Student: The target is a DUF2294 domain-containing protein from Actinomycetota, possibly just one domain of it: MAIADGPLDGEALLSAITDAMIGLHERYYHRPPVTAKCQLMGDDLLACVLGSVYTDVEKTLIEIERAPIVQDNRNAFQRAMEGRFISAVETLSGRAVVLFISSHNIGPDLEVELFFFADPP

The starting binder is a nanobody, numbered sequentially along its chain: QVQLQESGGGLVQPGGSLRLSCAASGDTSNIAVVGWYRQAPGHQRELVAVKGERSSPTYTESVKGRFTISRDNARKMVYLQMNSLKPEDTAVYYCNAVSLDLAGLKFEKEQYWGQGTQVTVSS

A model of the two together, with the target as the first chain:
């Protein structure tokens, strides 16, 4: 039965956010990251690191020295997805996100999603 | 709507083992995370173990290496294998599920709880 809608905290929150980050990549980019880890740093910064995010097509483009195309595509995708990433984090944590930063690295293949919360819990 | 029903609790001696089961019914398609919590008399309910649909399980420090959470989606079951039980593990154990529908632009979270099953570890 549904008892409470309250926000999650601790390891339950981190597990739920990690699952959501993987699920959003799977649903909207059709390729989940191979690794994912989320951690709350201090009171107000949530960091998620996703590994091996590039599709086979993107890997081929990188191999033939067309990495700027991949970077442009990923930047545009992350801008399109920003609302979904923020909404998942806000819904699960019950905290407002005041700044979201997303960055990708061509080698090693890593994506970083940073969420800065408003006021402490 | 999701309903959760725990079973498998009981009385066990220190060092013993129990396997808790949690049967889920209803619409389970958006269950992202399942977990086990416990509450001893006079204490707050605390997390024991949690497993995401897509992520690895995490355990509270006091049960690492002794407890294992697992999930059988085909049977709609969640399990907690509890080994090397100690008197401090005595509590009512609750199954928990968190749903989050990732479709669309605005998300809603629901949590579901079972009624609990008593685990008593005493000599």
């Amino acid at each position: 039965m549904a008892i409470a809608d309250g926000p999650l905290d601790g390891e339950a929150l981190l597990s739920a956010i990690t699952d959501a980050m993987i699920g959003l990549h799977e649903r909207y980019y059709h390729r989940p990251p191979v690794t994912a880890k989320c951690q709350l740093m201090g009171d107000d910064l949530l960091a998620c690191v996703l590994g091996s995010v590039y599709t086979d097509v993107e890997k081929t483009l990188i191999e033939i020295e067309r990495a700027p195309i991949v970077q442009d595509n990923r930047n545009a995708f992350q801008r399109a997805m920003e609302g979904r990433f923020i909404s998942a984090v806000e819904t699960l944590s019950g905290r407002a996100v005041v700044l979201f930063i997303s960055s990708h690295n061509i080698g090693p293949d890593l994506e970083v999603e940073l969420f800065f919360f408003a006021d402490p819990p | 709507q999701v309903q959760l029903q725990e079973s498998g609790g009981g009385l066990v001696q220190p060092g013993g083992s129990l396997r808790l089961s949690c049967a889920a019914s209803g619409d389970t398609s958006n269950i992202a995370v399942v977990g086990w919590y416990r509450q001893a008399p006079g204490h707050q309910r605390e997390l024991v173990a949690v497993k995401g649909e897509r992520s690895s399980p995490t355990y509270t420090e006091s049960v690492k290496g002794r407890f294992t959470i697992s999930r059988d989606n085909a049977r709609k079951m969640v399990y907690l294998q509890m080994n090397s039980l100690k008197p401090e593990d005595t509590a009512v154990y609750y199954c928990n599920a968190v749903s989050l529908d990732l479709a669309g632009l605005k998300f809603e979270k629901e949590q579901y709880w079972g009624q609990g099953t008593q685990v008593t570890v005493s000599s």

Tutor: Every structure and verdict here comes from computation, with no affinity actually measured.

Student: Characterise the predicted binding outcome of G104R in the nanobody.

Tutor: Severely impaired binding is predicted, so the starting design remains the incumbent. G104, in CDR3, hydrogen-bonds through its backbone to the target's Y28 and R84. With arginine, no reliable complex emerges. Glycine probably lets the loop approach closely, whereas arginine adds bulk and a positive charge near R84.

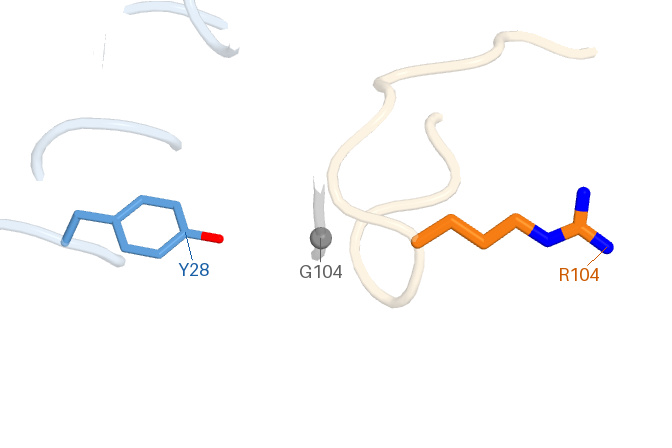
G104R near the target's Y28, with the old side chain gray, the new one orange and target residues blue. Throughout, dashed lines are the polar contacts of just the one model drawn; the text counts only contacts that most of the models share.

Student: Describe the expected binding consequence of L102V.

Tutor: Decline, and a steep one. L102 in CDR3 rests against the target's A20, G23 and L24, and its backbone hydrogen-bonds to Y28. The valine candidate cannot be placed with confidence. Valine is also hydrophobic, but it is shorter and branches nearer the backbone, so it may fail to reach this patch of helix.

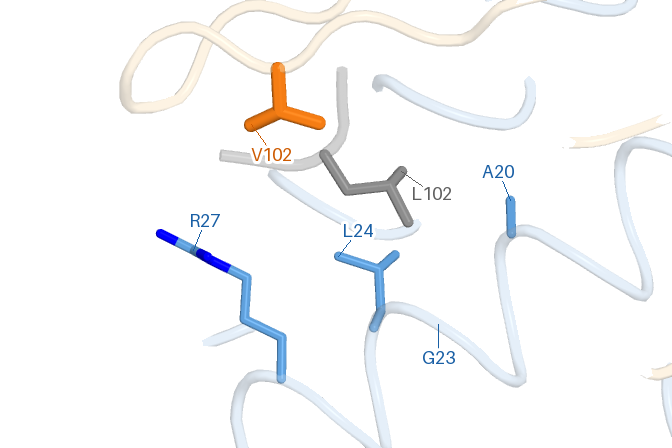
L102V with the target's A20, G23, L24 and R27.

Student: If we make A32Y, do we lose predicted affinity?

Tutor: Yes, predicted affinity falls sharply. A32 in CDR1 only grazes the target's D19, and tyrosine leaves the binding arrangement uncertain. A light contact need not mean spare room: the aromatic ring may simply be too large here.

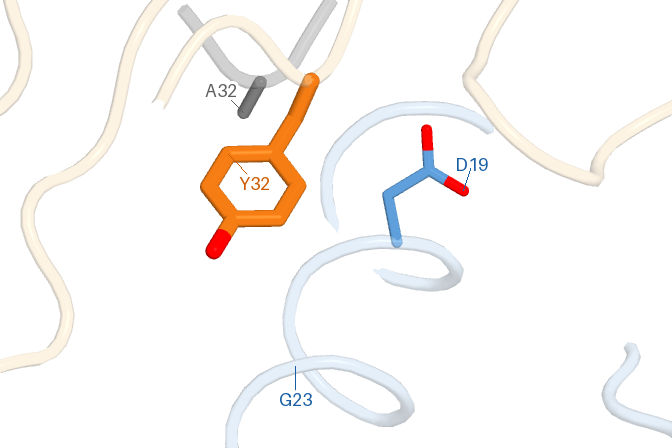
A32Y with the target's D19 and G23.

Student: Assess whether G52D damages modelled binding.

Tutor: It does; modelled binding suffers badly. G52 in CDR2 just brushes the target's S15 and D19. The aspartate candidate has no dependable pose, but a plausible explanation is that it crowds the helix and brings a negative charge up to D19.

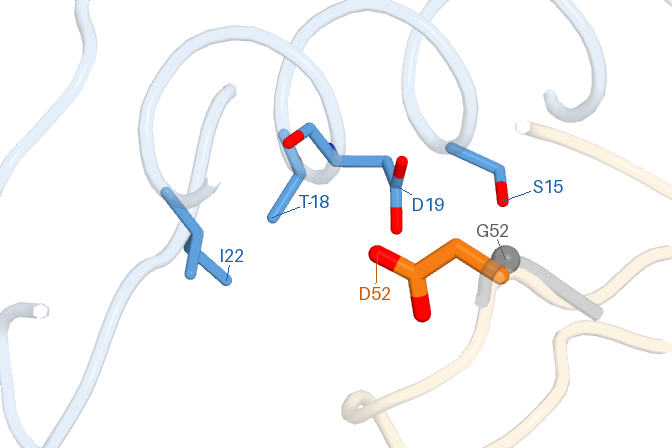
G52D laid onto the incumbent's pose, with the target's S15, T18, D19 and I22.

Student: Would R54K be expected to bind any differently from the incumbent?

Tutor: Yes, far more weakly in the prediction. R54 in CDR2 forms salt bridges with the target's D19 and E26, lies against D19, I22 and G23, and hydrogen-bonds to D19 through its backbone. Lysine keeps the charge, yet yields no convincing complex. Arginine's longer reach and broad guanidinium group may be needed to engage acids this far apart.

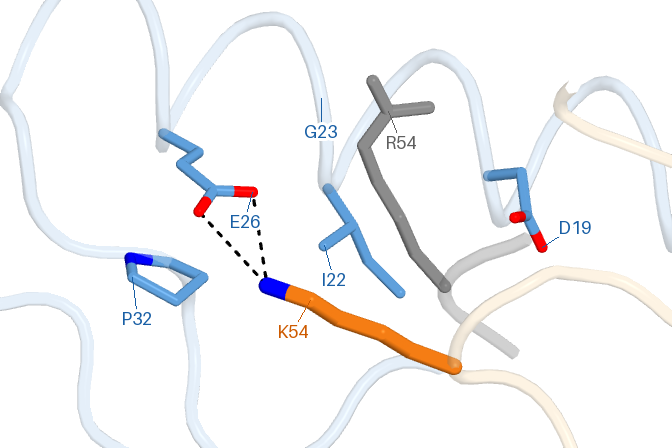
R54K with the target's D19, I22, G23, E26 and P32.

Student: How would you characterise the outcome of V33P?

Tutor: Impaired binding is predicted. V33 in CDR1 sits against the target's A16, and proline extends that contact to S15 and D19. The binder's R45 also picks up the target's I3, and R54 its P32. However, R54 loses its salt bridge, packing and backbone hydrogen bond with D19. The rigid proline may shift the neighbouring loop, costing more than the added contacts repay.

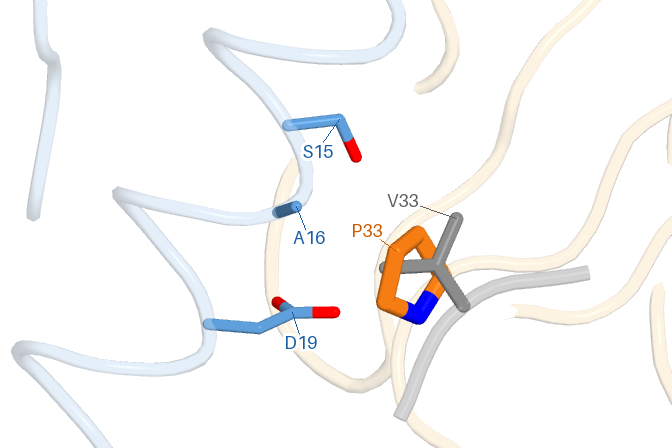
V33P with the target's S15, A16 and D19.

Student: What is the computed binding consequence of A32K?

Tutor: Decline, again a large one. Alanine's faint contact with the target's D19 gives way to a complex too uncertain to interpret. Lysine might seem a natural partner for aspartate, but its failure alongside tyrosine suggests that long or bulky side chains fit poorly here.

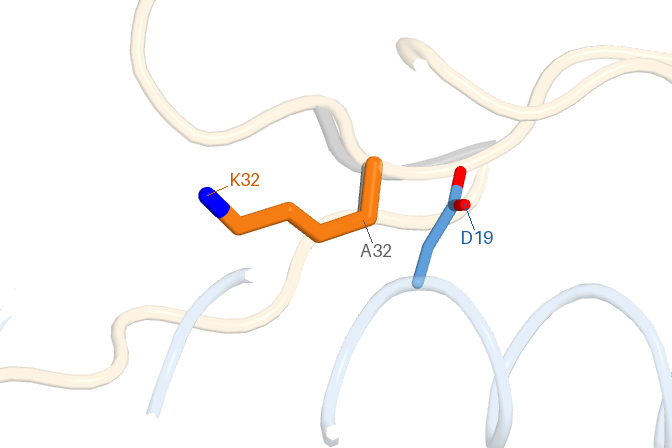
A32K with the target's D19.

Student: Do we lose predicted affinity with Q111S?

Tutor: Yes, predicted affinity falls. Q111 in CDR3 hydrogen-bonds to the backbone of G6, in the target's N-terminal loop. The serine candidate's placement is unreliable. Serine can form hydrogen bonds too, but is probably too short to span the same gap.

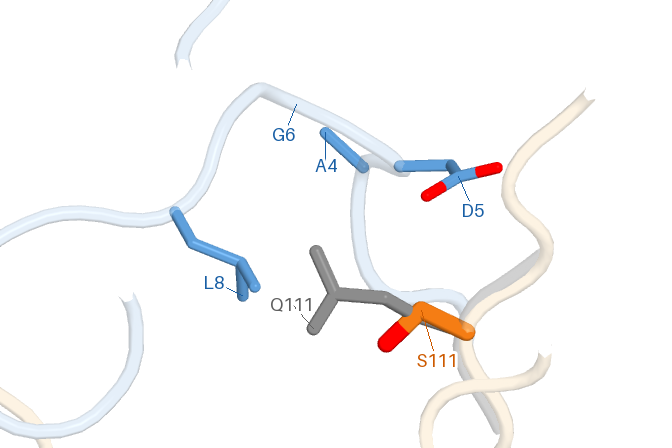
Q111S with the target's A4, D5, G6 and L8.

Student: Assess whether L100I harms binding in the model.

Tutor: It does; predicted binding suffers. L100 in CDR3 nestles against the target's L92, while isoleucine makes only glancing contact with L92 and A16. The binder's G104 also loses its backbone hydrogen bond to the target's R84. The isomers differ in where they branch, so shape appears to matter, both locally and further along the loop.

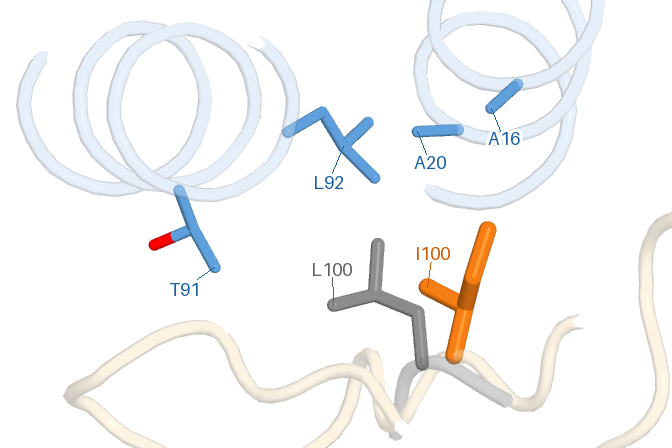
L100I with the target's A16, A20, T91 and L92.

Student: Would V33G change the expected binding relative to the incumbent?

Tutor: Yes, it is expected to bind much more weakly. Glycine removes the side chain that meets the target's A16, and no trustworthy pose remains. Lost packing and a floppier CDR1 could both contribute. Taken with proline, this suggests the position needs a side chain that leaves the backbone's behaviour largely intact.

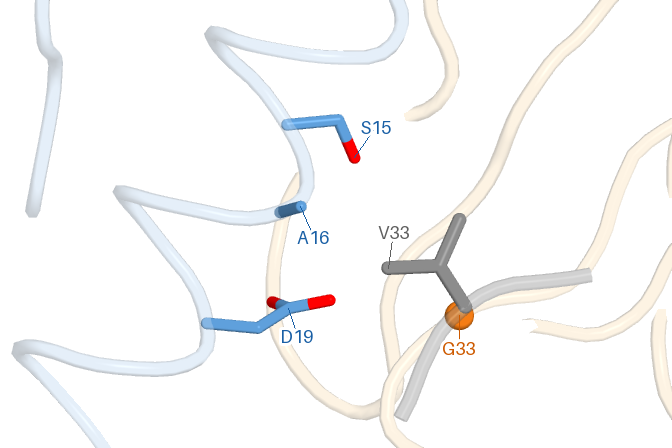
V33G with the target's S15, A16 and D19.

Student: Characterise what K106W does to predicted binding.

Tutor: Greatly impaired binding is predicted. K106 in CDR3 only skims the target's S87, yet the tryptophan candidate finds no well-defined position on the target. So slight a contact does not explain the loss, though a large ring could disturb the loop's shape.

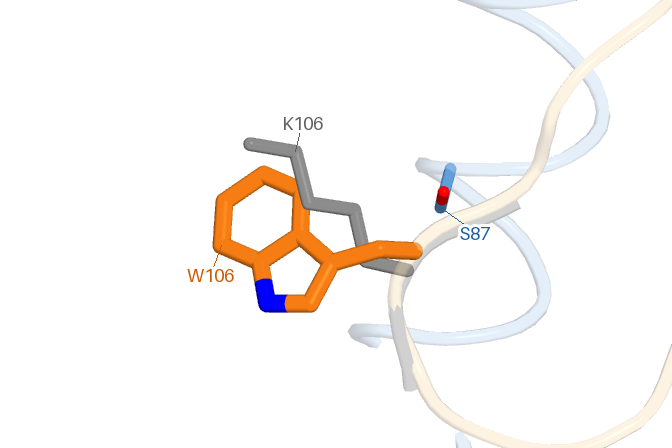
K106W with the target's S87.

Student: Give me a word for the modelled consequence of R54I.

Tutor: Decline, by a wide margin, with no credible complex to inspect. Isoleucine might suit the target's I22, but it cannot replace arginine's salt bridges to D19 and E26. Since lysine also fares badly, neither charge nor hydrophobicity alone seems sufficient.

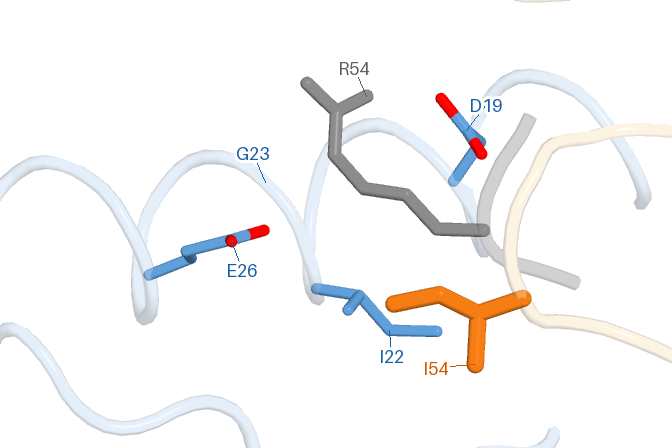
R54I laid onto the incumbent's pose, with the target's D19, I22, G23 and E26.

Student: If we make S55R, does predicted affinity drop?

Tutor: Yes, it drops heavily in the prediction. S55 in CDR2 lies against the target's T18, and with arginine the arrangement becomes doubtful. The target has acidic residues nearby, but a site occupied by little serine may lack room for so long a side chain.

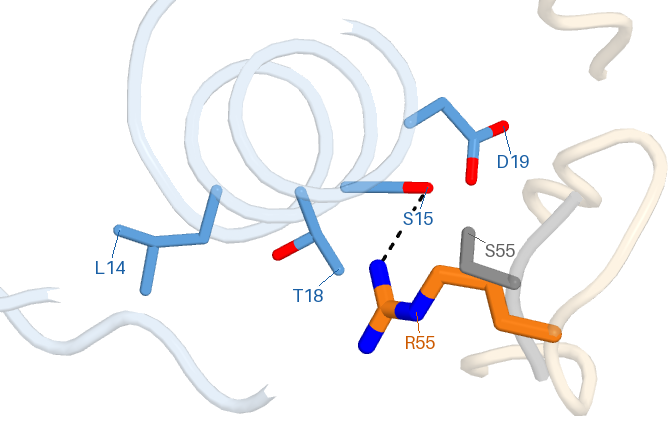
S55R with the target's L14, S15, T18 and D19.

Student: Assess whether G104W damages computed binding.

Tutor: It does; computed binding suffers severely. Glycine's backbone hydrogen bonds to the target's Y28 and R84 are part of a pose that is no longer confidently recovered. Tryptophan is uncharged, so its failure together with arginine points toward bulk, or a backbone conformation that only glycine adopts easily.

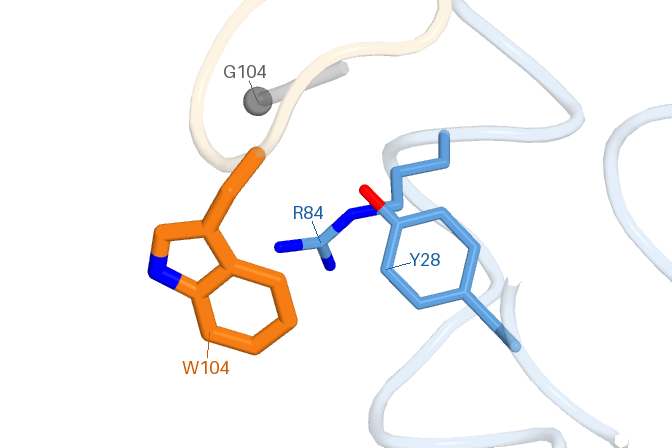
G104W with the target's Y28 and R84.

Student: Would V33T be predicted to bind any differently from the incumbent?

Tutor: Yes, more strongly by prediction, and it becomes the incumbent. Threonine keeps valine's contact with the target's A16 and adds S15. Unlike proline or glycine, it preserves valine's branched shape, exchanging a methyl group for a hydroxyl. That polarity may suit the neighbouring serine, although no new hydrogen bond is evident.

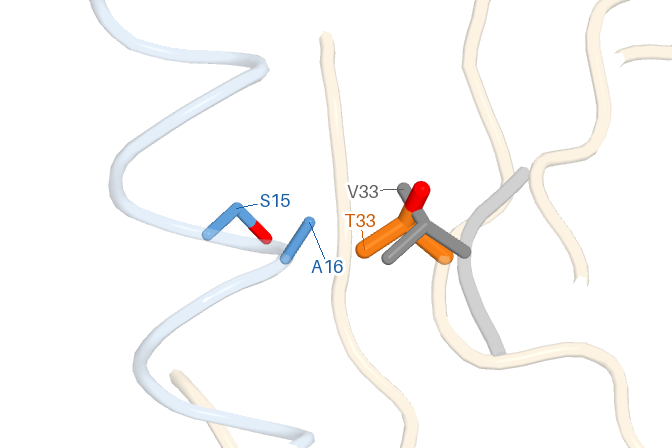
V33T with the target's S15 and A16.

Student: Characterise the outcome of adding A32N to that incumbent.

Tutor: Improved binding is predicted, so the incumbent now carries A32N/V33T. Where alanine hardly reached the target's D19, asparagine hydrogen-bonds to it and to the backbone of A16, while packing against both residues. Its compact amide seems to supply polar partners at the right distance, without the size of tyrosine or lysine. Those substitutions were made beside V33, though, so the comparison is not exact.

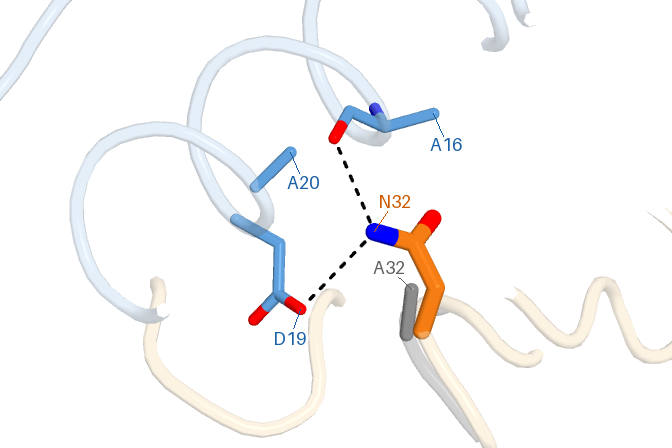
A32N with the target's A16, D19 and A20.

Student: Describe the predicted binding consequence of adding L105E.

Tutor: Improvement, and the substitution is kept. L105 in CDR3 leans on the target's R84, whereas glutamate only lightly touches G83, R84 and S87. A negative charge near R84 could be favorable, and a polar residue may suit a partly exposed position. No salt bridge appears, however, so the contacts do not fully explain the gain.

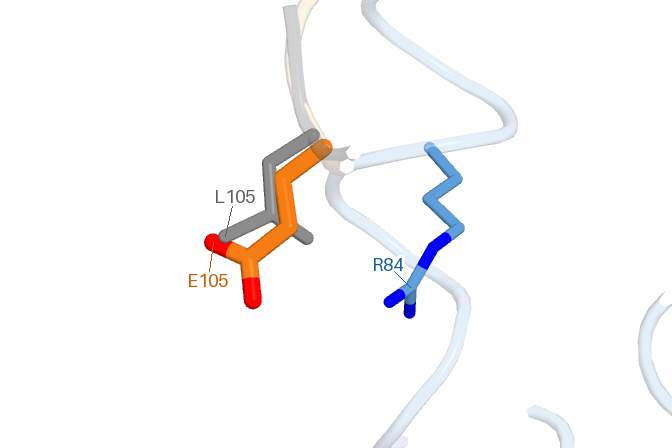
L105E with the target's R84.

Student: Which candidate is best overall?

Tutor: The one carrying A32N/V33T/L105E, which has a confidently modelled interface and is predicted to bind far better than the starting design: QVQLQESGGGLVQPGGSLRLSCAASGDTSNINTVGWYRQAPGHQRELVAVKGERSSPTYTESVKGRFTISRDNARKMVYLQMNSLKPEDTAVYYCNAVSLDLAGEKFEKEQYWGQGTQVTVSS

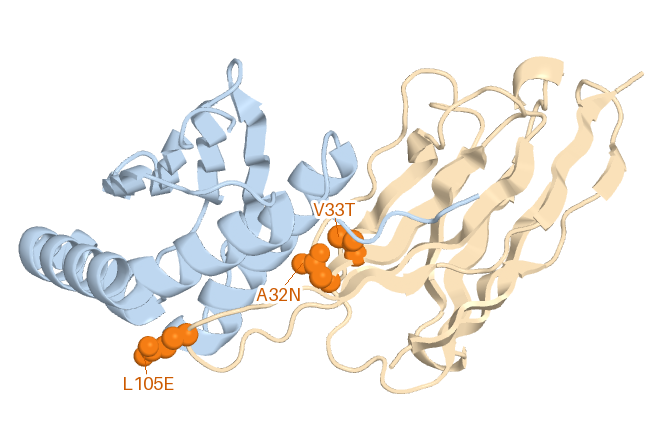
The whole final complex, with the target pale blue, the binder pale orange and side chains that differ from the start as orange spheres.

Student: What does this target want from a binder?

Tutor: The predictions favor a close fit along the target helix bearing S15, A16, D19 and E26. On the binder, that means a compact amide at 32, threonine at 33 and arginine at 54 to bridge the acidic residues. Small residues, G52 and S55, are preferred over the larger charged replacements tried.

In CDR3, they favor leucine at 100 against the target's L92 and at 102 against its G23 and L24. Glycine at 104 lets the backbone meet the target's Y28 and R84, glutamine at 111 reaches the backbone of its G6, and glutamate does better than leucine at 105. The binder's F107 also packs against the target's L24, R84, S87 and A88, while its K109 and the framework's L47 and W113 add further contacts, though none of these is tested by substitution.

The predictions disfavor bulky side chains at the binder's 32, 104 and 106, and proline or glycine at 33. They also warn against assuming that similar residues are interchangeable: lysine for arginine at 54, isoleucine for leucine at 100 and valine for leucine at 102 all weaken predicted binding.